# Redesigning a nanobody against a bacterial four helix bundle protein

The target, a bacterial four helix bundle protein: MKINKLEDIEAWQRARKLVQEIYRITARDGFSKDFGLRDQIRRAAVSIMSSIAEGFGRRSNREFANFLNYSHGSTAEVQSHFYVALDQSYIEKKTFNSLYKQCDEISRMVLSLSKYLRKK

The starting nanobody, numbered sequentially along its chain: QVQLQESGGGLVQPGGSLRLSCAASGDISKFLLSGWYRQSPGKQRELVATIFSNGRTFHVYSVKGRFTISRENAKNAWYLQMNSLKPEDTGVYYCHAWRIGSPDSWGQGTQVTVSS

Backbone model:
Amino acid sequence: MKINKLEDIEAWQRARKLVQEIYRITARDGFSKDFGLRDQIRRAAVSIMSSIAEGFGRRSNREFANFLNYSHGSTAEVQSHFYVALDQSYIEKKTFNSLYKQCDEISRMVLSLSKYLRKK
Amino acid sequence: QVQLQESGGGLVQPGGSLRLSCAASGDISKFLLSGWYRQSPGKQRELVATIFSNGRTFHVYSVKGRFTISRENAKNAWYLQMNSLKPEDTGVYYCHAWRIGSPDSWGQGTQVTVSS
Repeated sequence: MKINKLEDIEAWQRARKLVQEIYRITARDGFSKDFGLRDQIRRAAVSIMSSIAEGFGRRSNREFANFLNYSHGSTAEVQSHFYVALDQSYIEKKTFNSLYKQCDEISRMVLSLSKYLRKK
Repeated sequence: QVQLQESGGGLVQPGGSLRLSCAASGDISKFLLSGWYRQSPGKQRELVATIFSNGRTFHVYSVKGRFTISRENAKNAWYLQMNSLKPEDTGVYYCHAWRIGSPDSWGQGTQVTVSS
């Protein structure tokens, strides 16, 4: 199976949308003033996109699968930061649930593709 | 609205090198994606390379090992070093960028021709 373009990767498209949302919410109210958390979550979110892209640029299915696992790890890091944002009341529970679910969807996509790439 | 302008295209023999530059009219530190696309005659525009704000890069397989993207925030510019050029690299090269809250930005294109 060949994905011909980076833009054809659904997980990458979903990650781009998630990054847009994270930058929007971290620019609001008290969240924008917590420089440490804001910068960490933004950096982790961009890493989701960049890890998928770097893996796609690799020749080896094993290397691509490895970068997809890194992307899953970055997604989990973003989810961990959402808990901190929720506990600090930077985001509402409804927003937390929506963003957490988007991360779960991205994780399922990258892990499924990673598993496929590792099959003989 | 940030404006992008390419330079460095031209005619080169196979095996030769060119360095493309993309100059932006404003601060590029907010660009999450900066990159290069190309369009060969009769074909769709396709991504060649991207550099992300975190410094990671992507190159399509056909150019990996031959092309290198780089970015200098202080100069509001990014570059494509193209080595070991092949006739199939011929096309119009467009710089591309994206930042939150704006549509994707495109340059006007610069012709790269690789022929004997």

All structures and effects on binding described here were computed rather than measured.

## F52->W

Predicted affinity decreased with F52->W, in the binder's CDR2. The phenylalanine had rested against target M49, S50 and A53, whereas the tryptophan variant could not be placed with confidence. A larger ring may fit poorly against this stretch of helix. The starting design remained the incumbent.

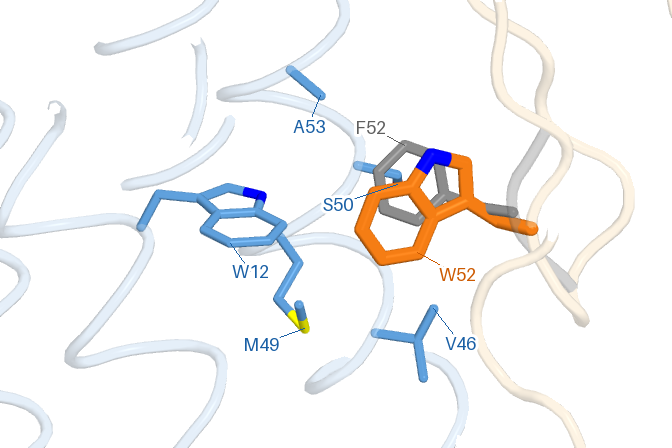
F52->W beside target W12, V46, M49, S50 and A53, with the old side chain in gray, the new one in orange and target residues in blue. Each close-up shows one of several predicted models, with close polar atoms joined by dashes; the text goes by what most predictions agree on, which may be fewer bonds.

## R56->N

The CDR2 replacement R56->N outperformed the starting design in silico. Arginine had touched target S50, hydrogen-bonded to S51 and formed a salt bridge with E54. Asparagine gave up the latter two partners but both touched and hydrogen-bonded to S50. A short amide may suit this spot because it reaches the serine without having to immobilize a long, flexible chain. This variant became the incumbent.

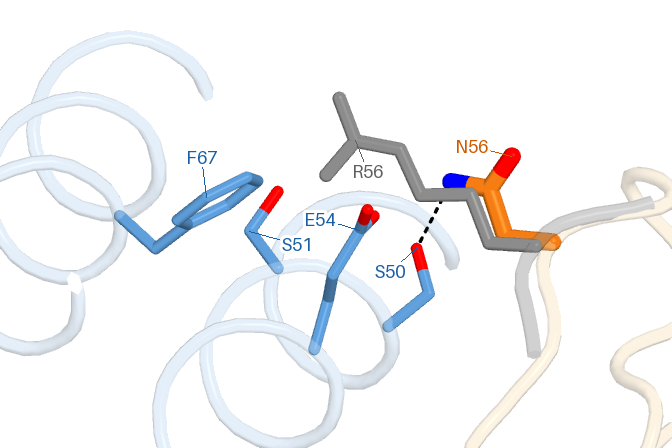
R56->N with target S50, S51, E54 and F67.

## D104->T

Computed binding went down sharply with D104->T in CDR3. The aspartate had formed a salt bridge with target R16, which neutral threonine cannot do. No reliable binding arrangement emerged, and the missing charge pair is a plausible reason.

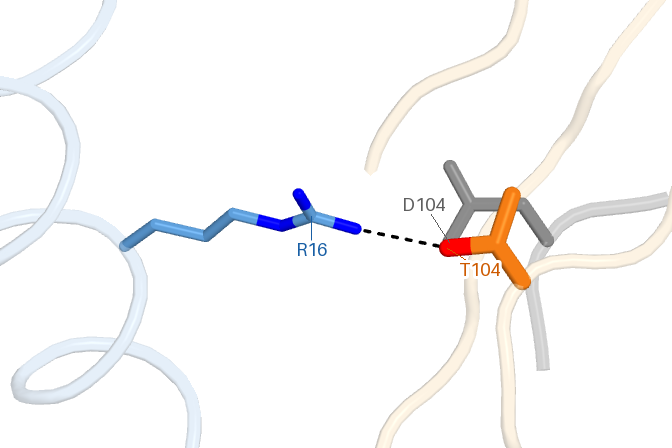
D104->T next to target R16.

## W98->E

W98->E, also in CDR3, was expected to hurt badly. Tryptophan had lain against target R16 and Q20, offering their long side chains a broad, flat surface. Glutamate could in principle pair with the arginine, but the model found no convincing complex. Charge apparently could not stand in for the large ring.

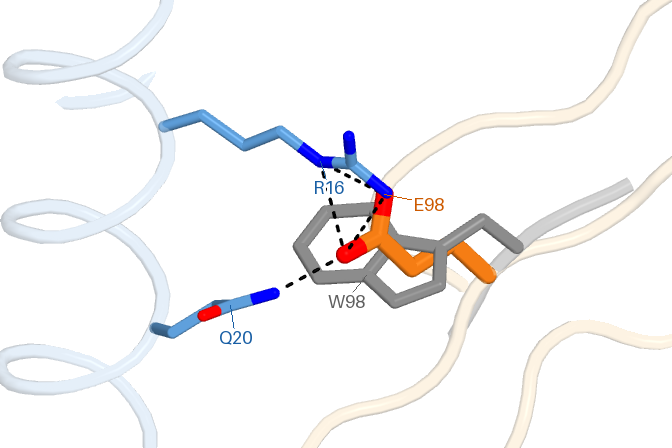
W98->E with target R16 and Q20.

## L32->W

With L32->W in CDR1, the nanobody was far less likely to bind, by the model. The incumbent's leucine made a hydrophobic contact with target Y23. Tryptophan is hydrophobic too, but much bulkier, and the variant's position on the target was uncertain. There may simply have been too little room.

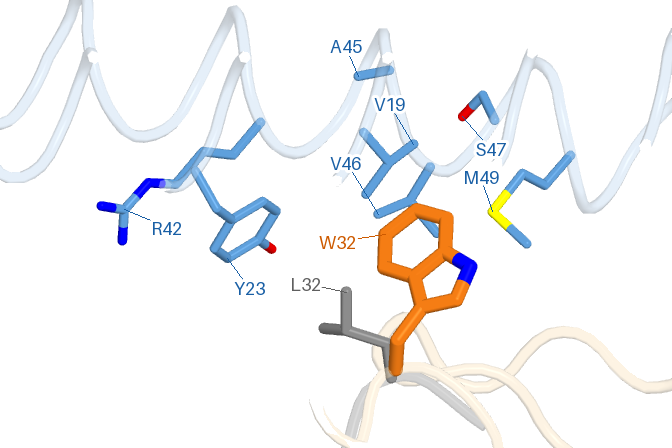
L32->W overlaid on the earlier design's pose, among target V19, Y23, R42, A45, V46, S47 and M49.

## F52->G

F52->G caused a large decrease in predicted affinity. In the incumbent, this CDR2 ring touched target W12 as well as M49, S50 and A53. Glycine removed the side chain altogether, presumably leaving that largely nonpolar patch uncovered, and no dependable pose remained.

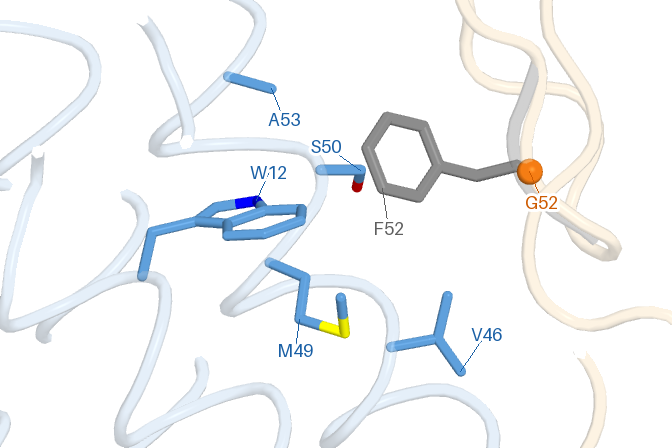
F52->G superimposed on the earlier pose, with target W12, V46, M49, S50 and A53.

## N54->G

The CDR2 variant N54->G underperformed by a wide margin in silico. Asparagine had done double duty, leaning on target V46 and hydrogen-bonding to S50. Glycine has no side chain for either job and can also loosen a loop, which may explain why the model could not settle on a complex.

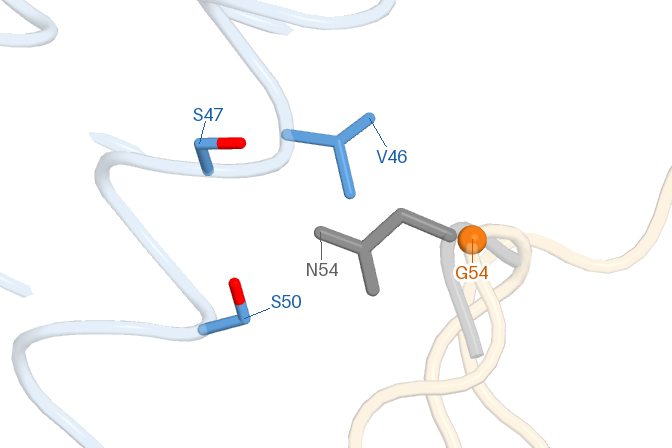
N54->G in the earlier design's pose, near target V46, S47 and S50.

## L33->N

Computed binding fell steeply when CDR1 received L33->N. Leucine had sat against the indole ring of target W12. Asparagine is similar in size but polar, and is probably costly to pull out of water against such a surface. The variant yielded no trustworthy structure with the target.

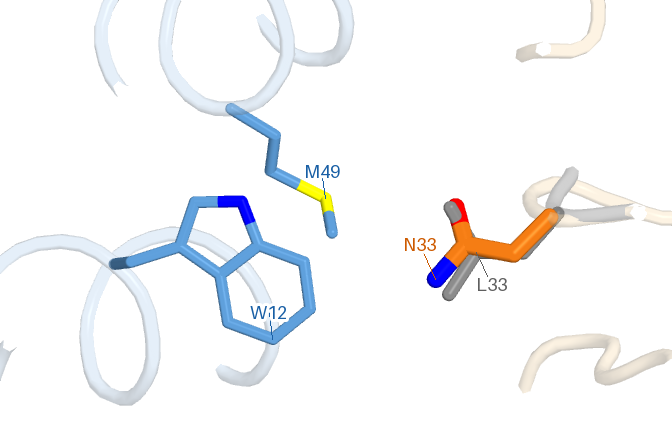
L33->N laid onto the earlier pose, beside target W12 and M49.

## F52->L

F52->L in CDR2 was expected to hurt greatly. Leucine kept the hydrophobic character of the phenylalanine that covered target W12, M49, S50 and A53, yet the binding mode became unclear. Together with the tryptophan and glycine results, this suggested a site matched to the size and flat shape of a phenyl ring.

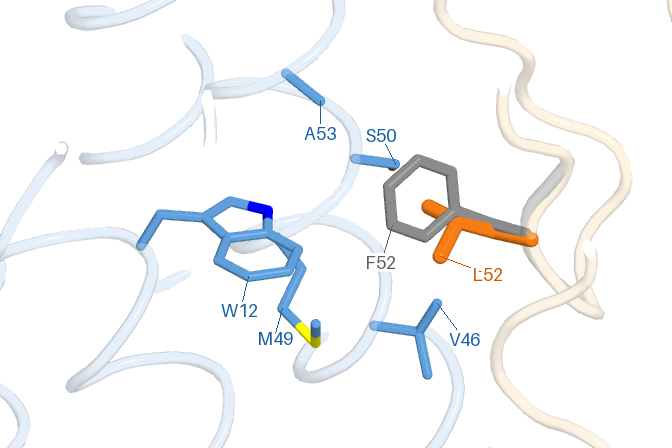
L52 and the original ring of F52->L, overlaid in the earlier pose with target W12, V46, M49, S50 and A53.

## N54->L

Predicted affinity dropped heavily with N54->L. Leucine might seem a good neighbor for target V46, but its side chain cannot make the hydrogen bond that this CDR2 asparagine formed with target S50. The complex was not confidently modelled, consistent with a need for a polar tip here.

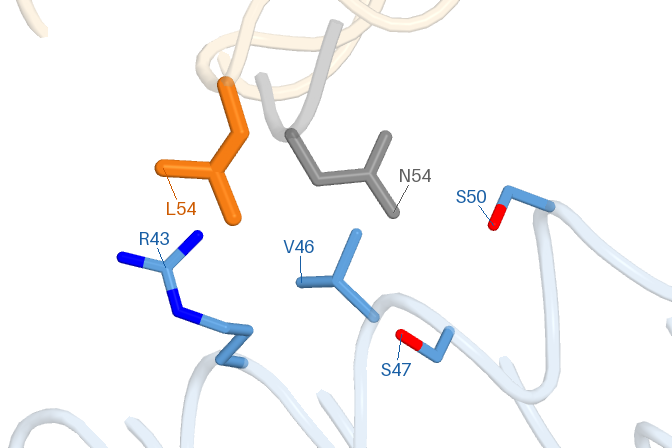
N54->L with target R43, V46, S47 and S50.

## L32->I

L32->I made the nanobody far more likely to bind, by the model. The CDR1 leucine had touched only target Y23 in the incumbent. Isoleucine kept that contact and also reached V46, as leucine had in the starting design. The two side chains are isomers, so the benefit probably came from shape, with isoleucine's branch lying closer to the backbone. The new incumbent carried both R56->N and L32->I.

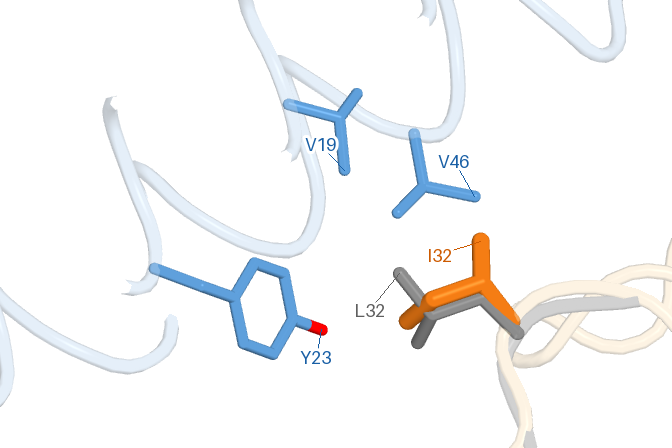
L32->I among target V19, Y23 and V46.

## D104->E

The CDR3 variant D104->E strongly underperformed the incumbent in silico. Glutamate preserved the salt bridge with target R16. Elsewhere, binder I32 gained a contact with target V19, while framework L47 lost one with target E7. These shifts do not readily explain so large a penalty, though the longer side chain may have forced a less favorable geometry.

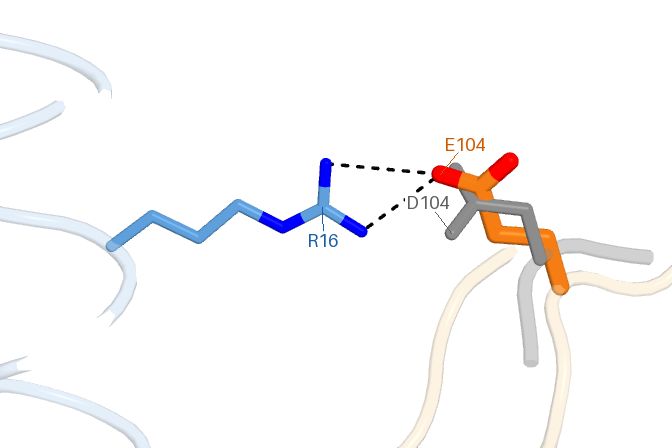
D104->E beside target R16.

## N54->K

A large decrease in predicted affinity followed N54->K in CDR2. The compact amide that met target V46 and S50 gave way to a long, positively charged chain, and the model offered no credible placement. Lysine can donate hydrogen bonds, but it may have been too long for this spot or unwelcome near target R43.

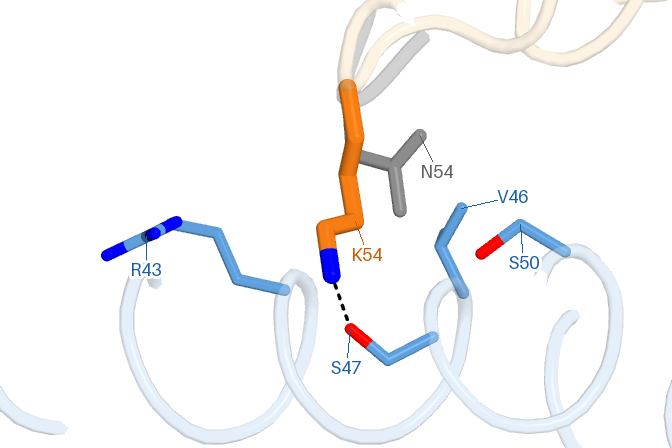
N54->K with target R43, V46, S47 and S50.

## N56->L

Computed binding went down with N56->L. Leucine still touched target S50, but the hydrogen bond from this CDR2 position was gone. Since the two side chains are of similar size, the comparison suggested that asparagine's polar group contributed more than contact alone could. N56 stayed.

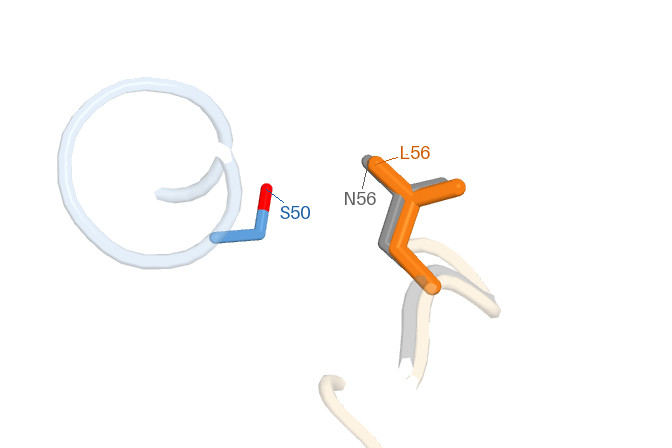
N56->L next to target S50.

## N54->D

N54->D was expected to hurt, though the penalty was not as severe as those seen for glycine, leucine and lysine at this CDR2 position. Aspartate retained both the contact with target V46 and the hydrogen bond to S50, so the contacts leave the decline unexplained. One possibility is that a charged group costs more to shield from water than a neutral amide.

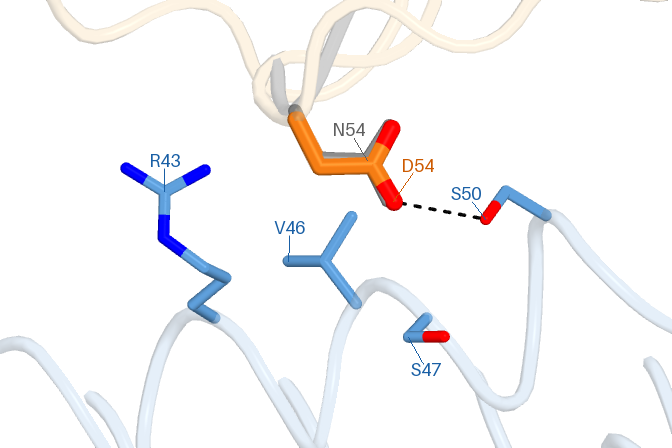
N54->D with target R43, V46, S47 and S50.

## D104->N

By the model, D104->N left the nanobody much less likely to bind. Asparagine has nearly the shape of the CDR3 aspartate but lacks the charge for a salt bridge with target R16, and the pose became unreliable. Taken with threonine and glutamate, it implied that both negative charge and short reach mattered.

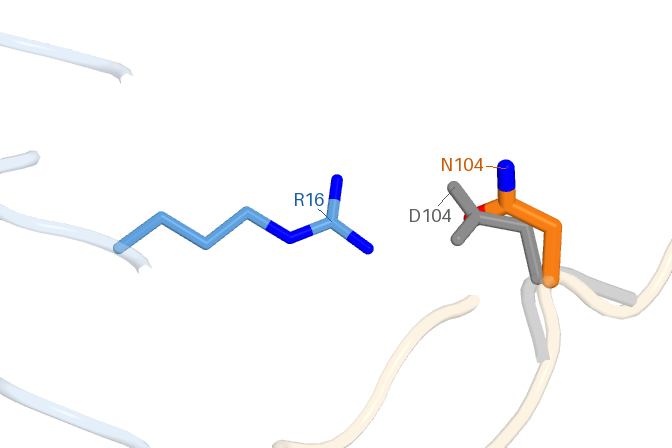
D104->N superimposed on the earlier pose, beside target R16.

## W98->F

Predicted affinity decreased substantially with W98->F in CDR3. Phenylalanine still lay against target R16 and Q20, but binder I100 lost touch with target V19, and binder L47 with target E7. The full breadth of tryptophan may help seat the nanobody, so that even another aromatic ring disturbs contacts farther away.

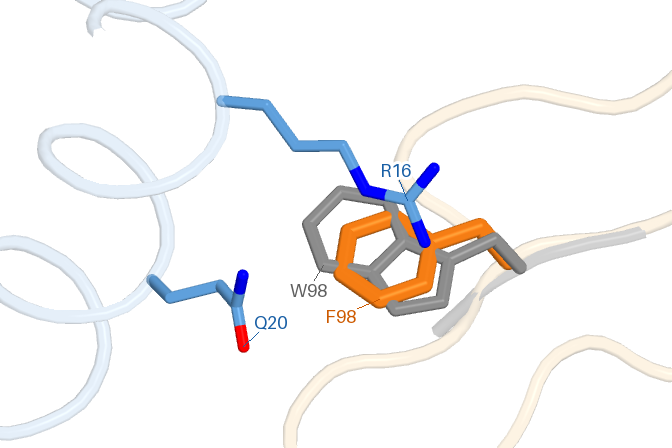
W98->F with target R16 and Q20.

## N54->L on the I32 background

N54->L, now made in the incumbent containing I32, again sent computed binding far down. The CDR2 asparagine had still been touching target V46 and hydrogen-bonding to S50, and with leucine the complex was once more unresolved. The change in CDR1 apparently did not compensate for losing this polar side chain.

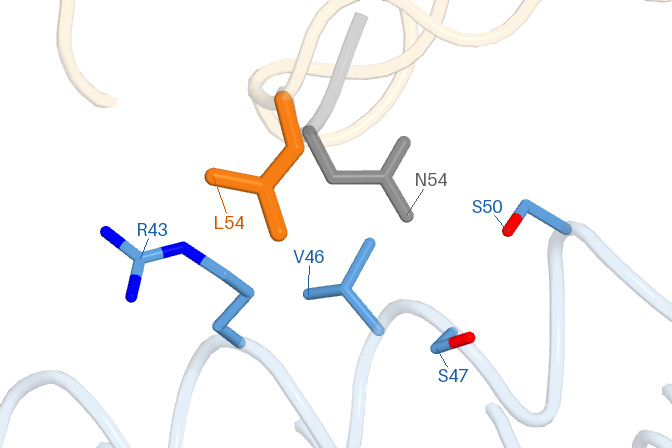
N54->L overlaid on the earlier design's pose, with target R43, V46, S47 and S50.

## I100->P

Predicted affinity increased with I100->P in CDR3. Isoleucine had touched target V19, Q20 and Y23, and proline kept Q20 and Y23. Meanwhile, binder W98 picked up V19, and binder L33 regained its contact with target M49. Proline's compact ring may have let its neighbors settle closer, and its restricted backbone may have steadied the loop. The replacement was kept.

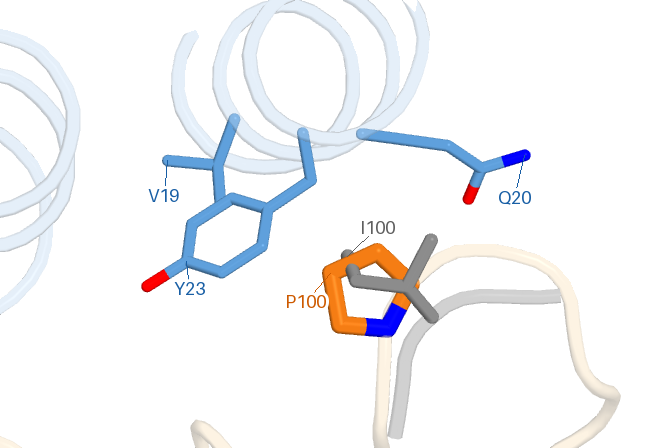
I100->P among target V19, Q20 and Y23.

## The final design and what this target wants

The best design combined L32->I + R56->N + I100->P. It far outperformed the starting nanobody in silico, and its interface was modelled with confidence.

Its sequence: QVQLQESGGGLVQPGGSLRLSCAASGDISKFILSGWYRQSPGKQRELVATIFSNGNTFHVYSVKGRFTISRENAKNAWYLQMNSLKPEDTGVYYCHAWRPGSPDSWGQGTQVTVSS

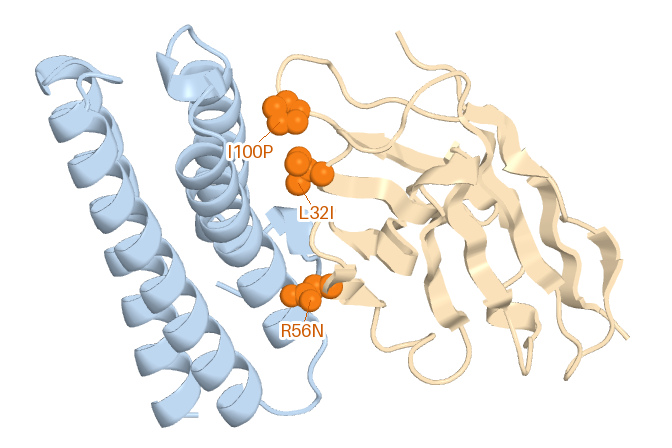
The whole final complex, with the target in pale blue, the binder in pale orange and the side chains that differ from the start as orange spheres.

The predictions favor closely fitted hydrophobic side chains against the target's helices. On the binder, that means isoleucine at 32 against target Y23 and V46, leucine at 33 against W12 and M49, and phenylalanine at 52 over W12, M49, S50 and A53. In CDR3, they favor tryptophan at 98 across target R16, V19 and Q20, with a compact proline at 100 against Q20 and Y23.

The preferred polar side chains are short. Neutral asparagines at binder positions 54 and 56 both hydrogen-bond to target S50, and aspartate at 104 pairs with target R16. Other modelled contacts were never varied, so their importance is untested: binder Y37 and L47 meet the target around L6 and E7, while binder F58, Y61 and K64 meet the region from target A53 to R59, with F58 also touching L6.

The model argues against extra bulk at binder positions 32 and 52, smaller side chains at 52 and 98, a polar residue at 33, and leucine at 54 or 56. It also disfavors removing or charging the side chain at 54, and neutralizing or lengthening the one at 104. Even conservative replacements moved predicted affinity a long way, so this target appears to ask for the right shape as much as the right chemistry.